Mutating a nanobody against the ribonuclease VapC

The target is ribonuclease VapC from Acidimicrobiia, possibly a single domain of it: MIVDASVGVEIVRKTPLGQRAIQLLDDDLHAPDIFLAEVFHVLKRMTVLKQITSRDAKISAALVGQMPLTFLTVSNYQSQLWDEATKVSSYDAHYVVLAKSLGQPIITLDEKLMRRKDLGVEFVVVR

The starting binder is a nanobody (VHH) of 113 residues: QVQLQESGGGLVQAGGSLRLSCAASGNTSNINTMGWYRQAPGKEREFVAAIFTIGSPAYADSVKGRFTISRDNAKNTVYLQMNSLKPEDTAVYYCASGSGKYWGQGTQVTVSS

The site on the target includes helical residues Ile11, Val12, Gln19, Ile22, Gln23, Leu24, Leu63 and Gln66, strand residue Leu29, and loop residues Lys14, Leu25 to Asp28, Met67 and Pro68. Numbering runs sequentially along each chain and follows no antibody scheme. Nothing here is measured in a lab: every structure and outcome is a computer prediction. Each trial makes one mutation in the current lead, which at first is the starting nanobody.

1. What does G98F do in CDR3? It is predicted to diminish binding sharply. The binder's Gly98 has no steady contact with the target, and with phenylalanine there the complex cannot be modelled with confidence. A large ring in place of a flexible glycine may disturb the loop in this sequence, but the contacts offer no explanation.

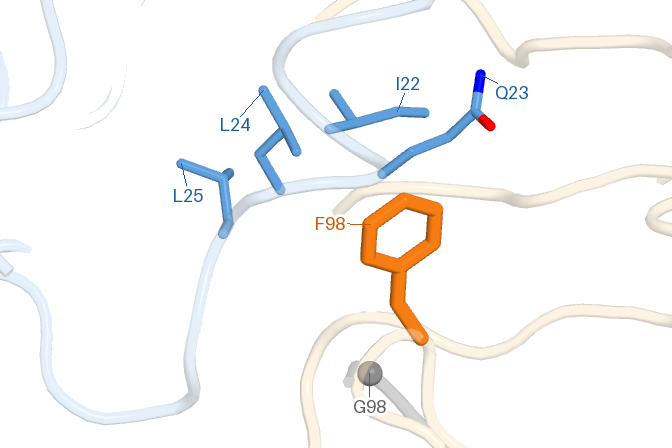
G98F laid onto the earlier design's pose near target Ile22, Gln23, Leu24 and Leu25, with the old side chain gray, the new one orange and target residues blue. The close-ups each come from a single predicted structure, whose polar contacts are dashed; the discussion ignores those that don't recur across predictions.

2. How does A50Q in CDR2 fare? The calculation strongly disfavors it. The binder's Ala50 only grazes target Ile22, and the glutamine variant has no reliable pose. One possibility is that the polar amide ends up partly buried without a hydrogen-bonding partner.

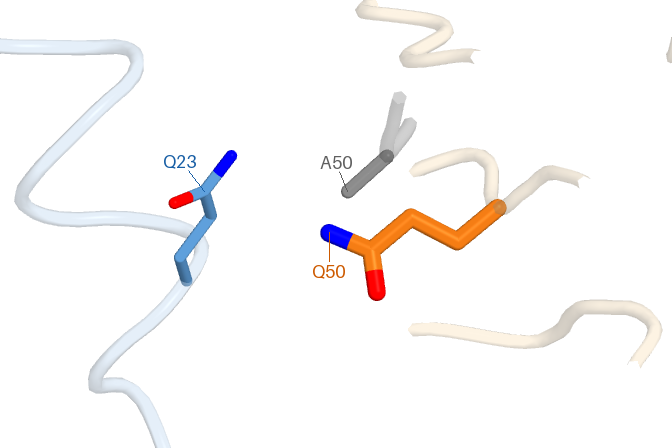
A50Q beside target Gln23.

3. What follows from N32V in CDR1? The nanobody is predicted to bind far more weakly. Its Asn32 hydrogen-bonds to the backbone of target Asp26, bonds through its own backbone to Asp27, and rests against Asp27 and Pro68. Valine gives no dependable model, probably because its side chain cannot hydrogen-bond and is a poor match for this acidic loop.

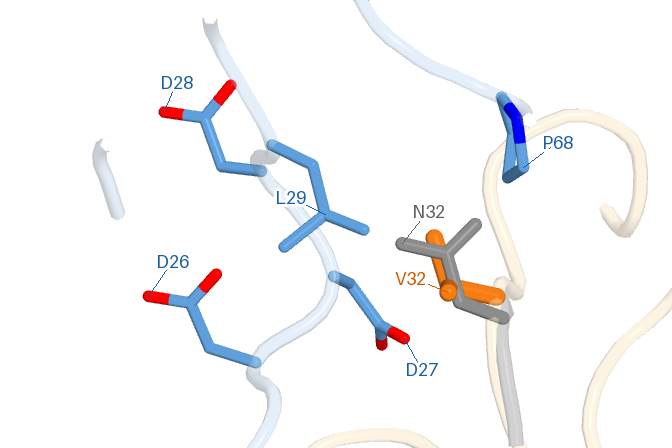
N32V with target Asp26, Asp27, Asp28, Leu29 and Pro68.

4. What is the effect of F52L in CDR2? Predicted binding is about unchanged, and the current lead stays. The binder's Phe52 covers a hydrophobic patch of target Ile11, Ile22, Leu25, Leu29, Met67 and Pro68, whereas leucine reaches only Ile22 and Leu25. Binder Ile54 also loses its packing on target Val12, and binder Ser56 its packing on Ile11. A smaller nonpolar group evidently suffices, though the contacts do not show why these losses cost so little.

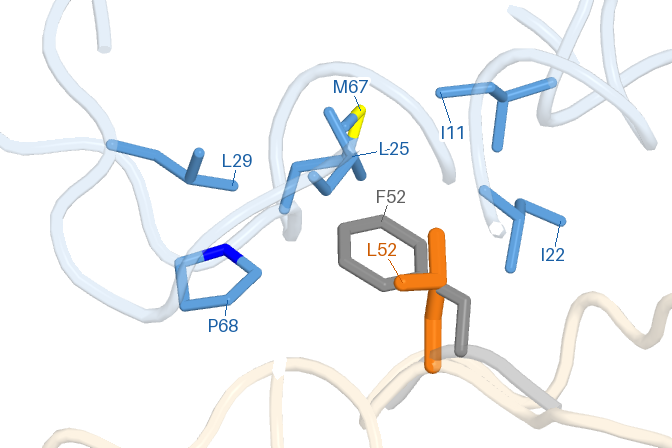
F52L among target Ile11, Ile22, Leu25, Leu29, Met67 and Pro68.

5. How does the complex respond to A58I in CDR2? The mutation is predicted to destabilize it severely. The binder's Ala58 lies against Gln19, Ile22 and Gln23 on a target helix, and with isoleucine no trustworthy pose emerges. A methyl group already in contact with the helix likely leaves little room for a branched side chain.

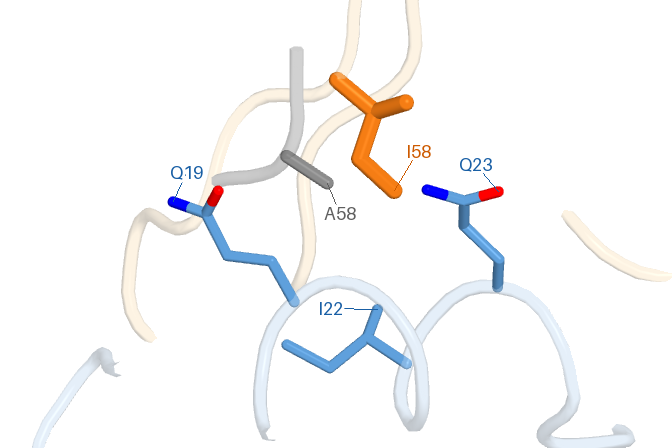
A58I next to target Gln19, Ile22 and Gln23.

6. What comes of S56P in CDR2? It is expected to reduce affinity greatly. The binder's Ser56 touches target Ile11 and hydrogen-bonds to its backbone, while the proline variant cannot be placed with any certainty. Proline removes the hydroxyl, but it also restricts the backbone and lacks an amide hydrogen, so it may distort the loop.

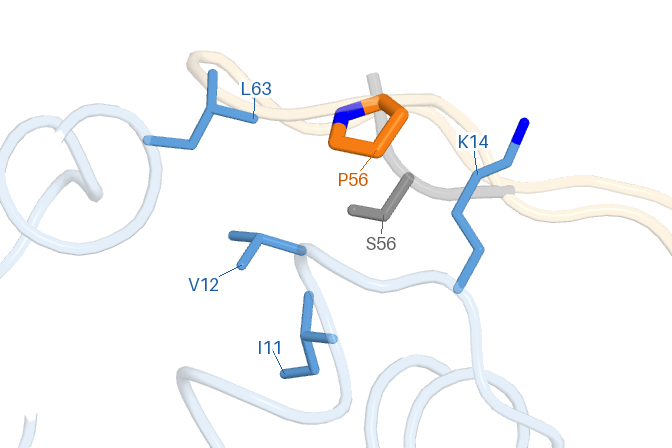
S56P with target Ile11, Val12, Lys14 and Leu63.

7. What does A50L do? The nanobody is predicted to bind about as tightly as before, and the mutation is not kept. Where binder Ala50 brushes target Ile22, leucine settles against Gln23, to no evident benefit. Leucine is close to glutamine in size, so the result in trial 2 seems to reflect polarity or shape more than bulk.

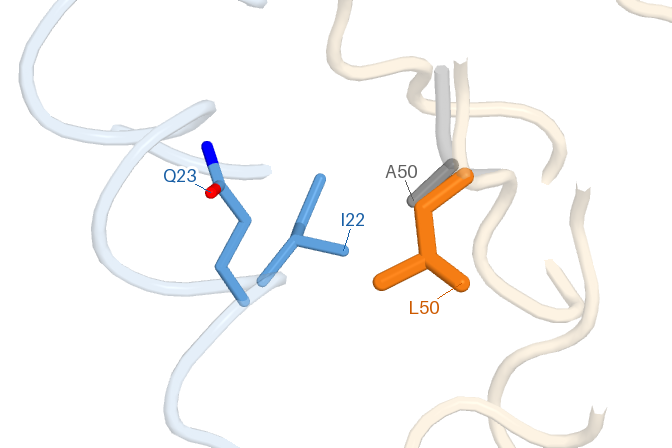
A50L beside target Ile22 and Gln23.

8. What happens with A58T? Binding is predicted to diminish steeply. Binder Ala58's fit against target Gln19, Ile22 and Gln23 gives way to an uncertain pose. Threonine is smaller and more polar than isoleucine, but both branch right next to the backbone, which may be too wide for this spot.

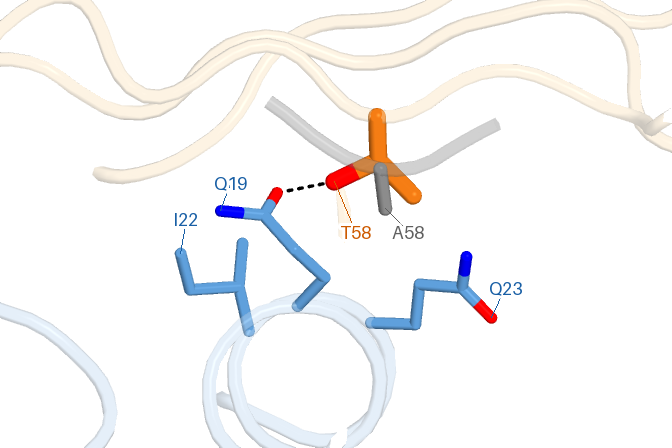
A58T next to target Gln19, Ile22 and Gln23.

9. How does A58F compare with the current lead? It is heavily disfavored by the calculation. With phenylalanine replacing the alanine that meets target Gln19, Ile22 and Gln23, the nanobody has no convincing placement. Phenylalanine lacks the early branch of isoleucine and threonine, so simply being larger than alanine looks like the shared problem.

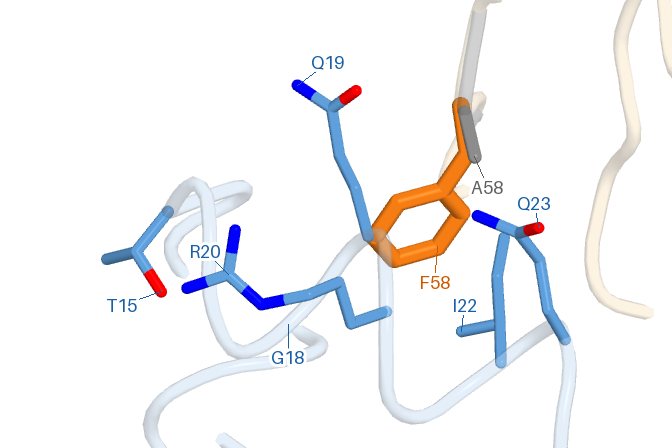
A58F laid onto the earlier design's pose, with target Thr15, Gly18, Gln19, Arg20, Ile22 and Gln23.

10. What is the effect of S99P in CDR3? It is predicted to stabilize the complex, and the variant becomes the current lead. The binder's Ser99 skims target Leu25, and proline adds only a faint touch on Gln23. Elsewhere, binder Thr53 comes to rest on target Pro68, while binder Ile54 leaves Val12. With so little direct contact, proline may help by stiffening a glycine-rich loop or by shifting how the nanobody sits.

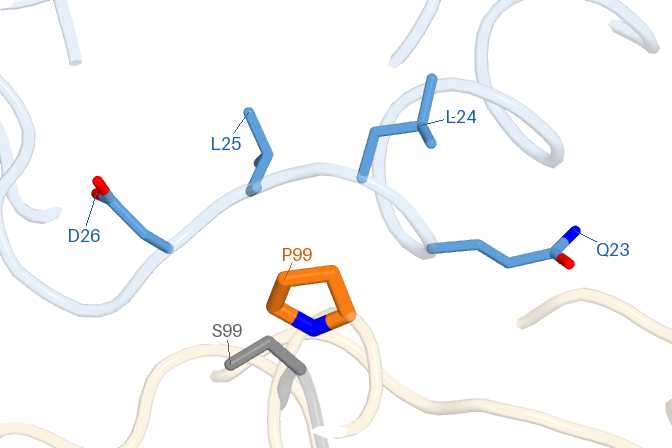
S99P near target Gln23, Leu24, Leu25 and Asp26.

11. What does G98F do with Pro99 in place? This variant is predicted to bind much more weakly than the current lead. The binder's Gly98 now lightly touches target Gln23 and Leu25, but phenylalanine again leaves the pose unresolved. The neighboring proline is not enough to accommodate the ring, for reasons the contacts do not reveal.

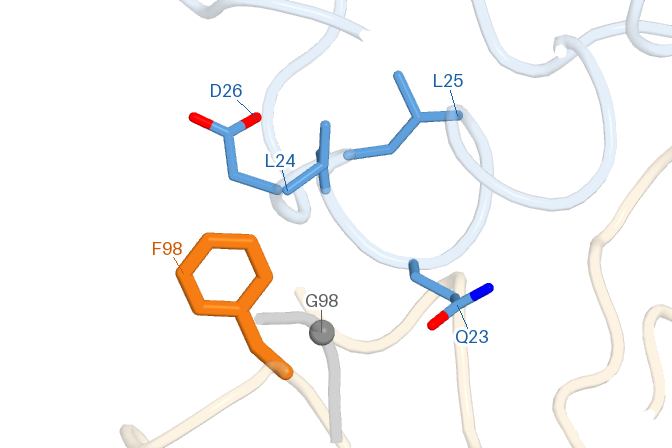
G98F laid onto the earlier design's pose, with target Gln23, Leu24, Leu25 and Asp26.

12. What follows from A58D? A large drop in affinity is expected. In the current lead, binder Ala58 sits against target Gln19 and Ile22, and the aspartate variant yields no reliable complex. Like the other replacements here, aspartate is bigger than alanine, and pressing its charge against Ile22 would probably add to the cost.

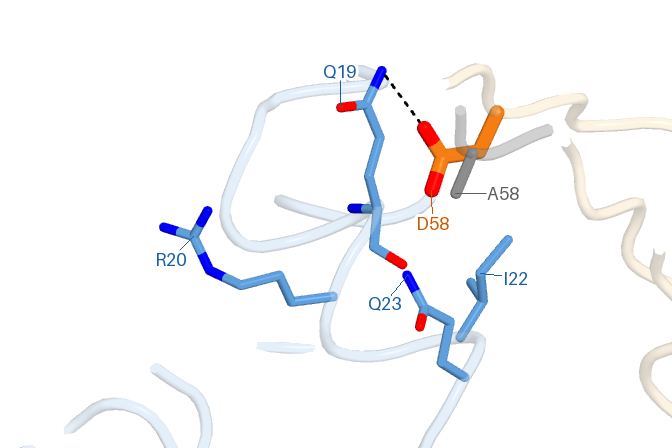
A58D with target Gln19, Arg20, Ile22 and Gln23.

13. How does A50Y fare? It is predicted to destabilize the complex greatly. The binder's Ala50 makes only glancing contact with target Ile22 and Gln23, and tyrosine gives no credible pose. A space that accepted leucine in the starting design may not hold a long, rigid ring with a polar tip.

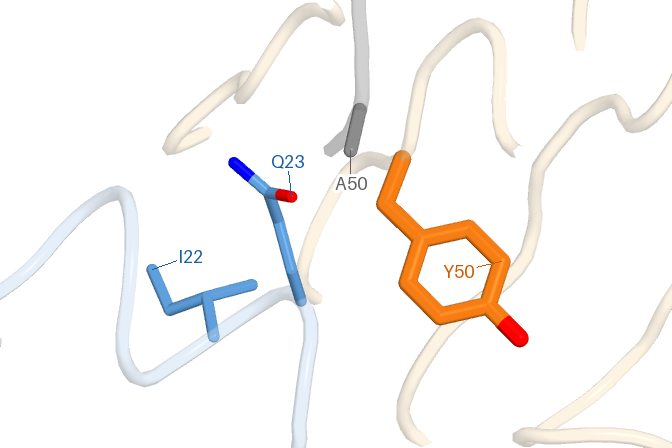
A50Y beside target Ile22 and Gln23.

14. What comes of F52E? The nanobody is predicted to bind far more weakly. The mutation removes the ring that spans target Ile11, Ile22, Leu25, Leu29, Met67 and Pro68, and the model loses confidence in the pose. Since leucine is tolerated in trial 4, the likely trouble is burying a negative charge in a hydrophobic patch, more than losing the ring.

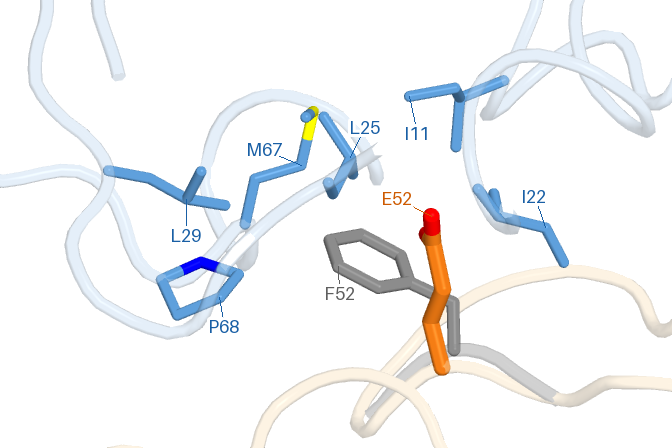
F52E laid onto the earlier design's pose, among target Ile11, Ile22, Leu25, Leu29, Met67 and Pro68.

15. What happens with A50P? The calculation disfavors it by a wide margin. Binder Ala50 has little contact with target Ile22 and Gln23 to lose, yet the proline variant cannot be positioned reliably. This residue normally lies in a strand at the base of CDR2, where proline could disrupt backbone hydrogen bonding within the nanobody itself.

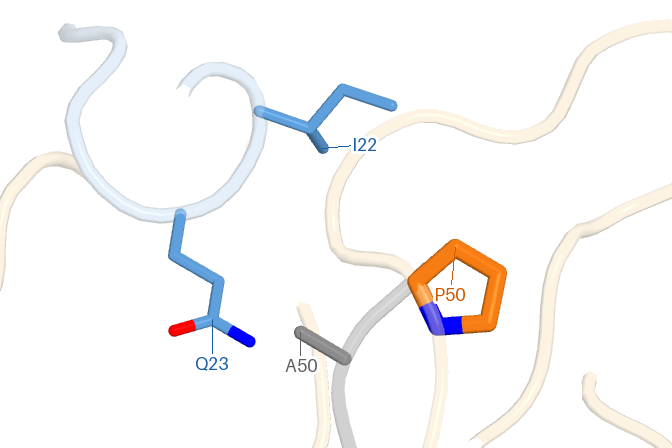
A50P beside target Ile22 and Gln23.

16. How does the complex respond to S56V? The mutation is predicted to boost binding, and it joins Pro99 in the current lead. The binder gives up the hydrogen bond from Ser56 to the backbone of target Ile11, and valine instead packs against Ile11 and Lys14, while binder Pro57 loses its contact with Lys14. Valine plausibly suits the nonpolar surface of the isoleucine and the lysine's carbon chain. The hydroxyl appears dispensable, which points to backbone restriction as proline's problem in trial 6.

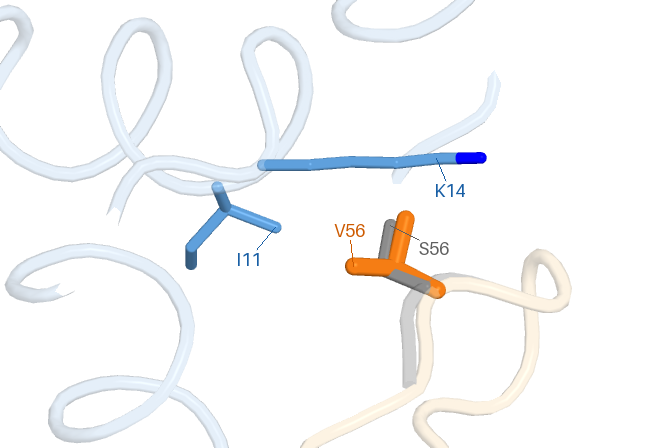
S56V with target Ile11 and Lys14.

17. What is the effect of T33S in CDR1? It is expected to reduce affinity greatly. The binder's Thr33 packs against target Ile22 and hydrogen-bonds to its backbone, whereas serine only grazes Ile22, Leu25 and Asp27. Binder Thr53 also leaves target Pro68. New contacts do not make up for this: binder Asn32 bonds to the backbone of Asp27, Val56 meets Ile22, and Pro99 presses on Leu25. Threonine's methyl group may both supply packing and hold the hydroxyl in position to bond.

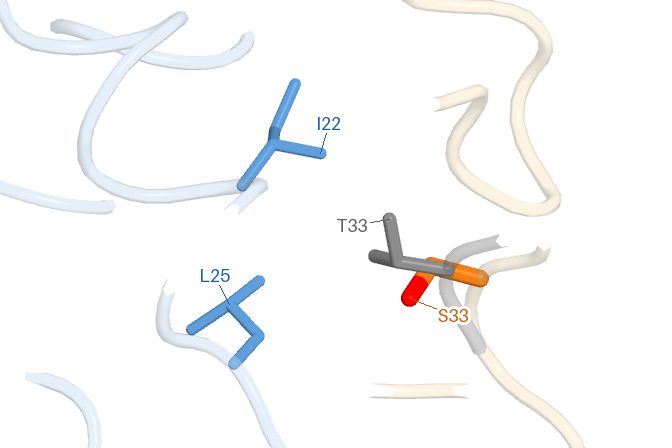
T33S near target Ile22 and Leu25.

18. What does T33F do? It is predicted to diminish binding drastically. Phenylalanine has no hydroxyl to reproduce binder Thr33's bond to the backbone of target Ile22, and no dependable pose is found. The ring is probably too large as well. Taken with the serine result, this suggests that the position needs both threonine's hydroxyl and its shape.

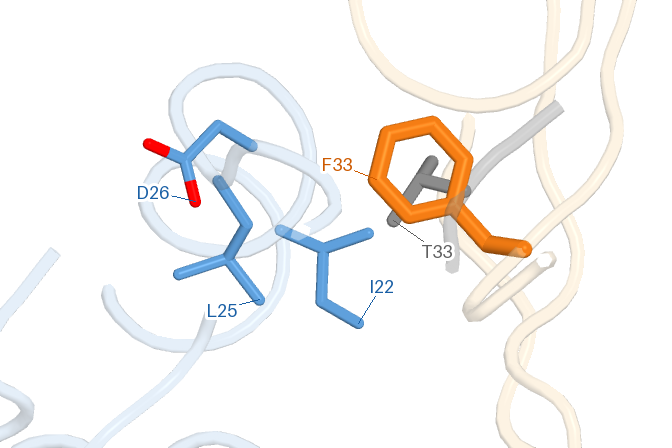
T33F with target Ile22, Leu25 and Asp26.

19. What does G98F do with Val56 and Pro99 in place? The nanobody is predicted to bind more tightly, and the mutation is carried forward. Where binder Gly98 only brushes target Gln23 and Leu25, phenylalanine packs against Gln23, whose side chain can offer a ring a flat surface. The only sequence difference from trial 11 is Val56, in another loop. It may steady the pose enough for the ring to settle, although the contacts do not show how.

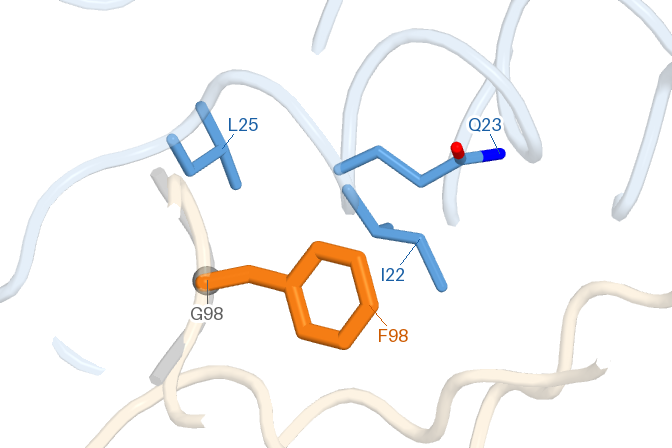
G98F near target Ile22, Gln23 and Leu25.

The best design overall carries S56V, G98F and S99P. It has a confidently modelled interface and is predicted to bind far more tightly than the starting nanobody.

Its sequence is: QVQLQESGGGLVQAGGSLRLSCAASGNTSNINTMGWYRQAPGKEREFVAAIFTIGVPAYADSVKGRFTISRDNAKNTVYLQMNSLKPEDTAVYYCASFPGKYWGQGTQVTVSS

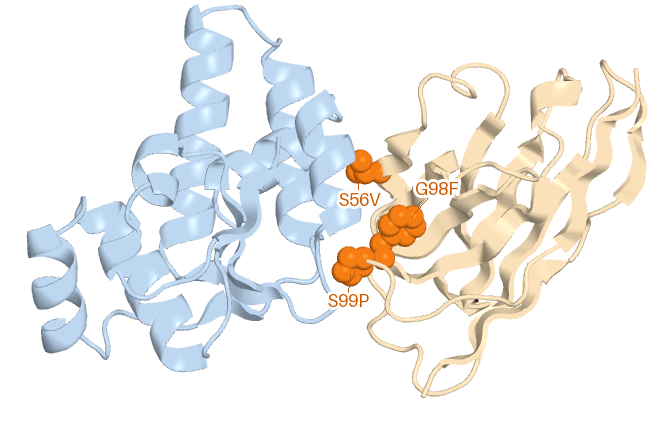
The whole final complex, with the target pale blue, the binder pale orange and the side chains that differ from the start as orange spheres.

What does this target want from a binder? The predictions favor a largely nonpolar CDR2. Binder position 52 needs a hydrophobic side chain over the target patch around Ile22 and Leu25, with phenylalanine covering more of it and leucine doing about as well. Valine is favored at 56, against target Ile11 and Lys14, and alanine at 58, close to Gln19 and Ile22. Binder Phe47, Thr53, Ile54 and Pro57 add packing on target Gln23, Pro68, the Leu63 to Met67 region and Lys14 respectively, though none is tested by mutation.

In CDR1, the predictions favor keeping Asn32 and Thr33, which hydrogen-bond to the target backbone at Asp26 and Ile22. In CDR3 they favor proline at 99 and phenylalanine at 98, but the ring helps only in the design that already has both Val56 and Pro99, so a mutation disfavored in one sequence can be worth retesting in another.

The calculations argue against a negative charge at binder position 52, anything larger than alanine at 58, proline at 50 or 56, glutamine or tyrosine at 50, and changes that cost CDR1 its hydrogen bonds. Whether any of these designs really binds remains unknown.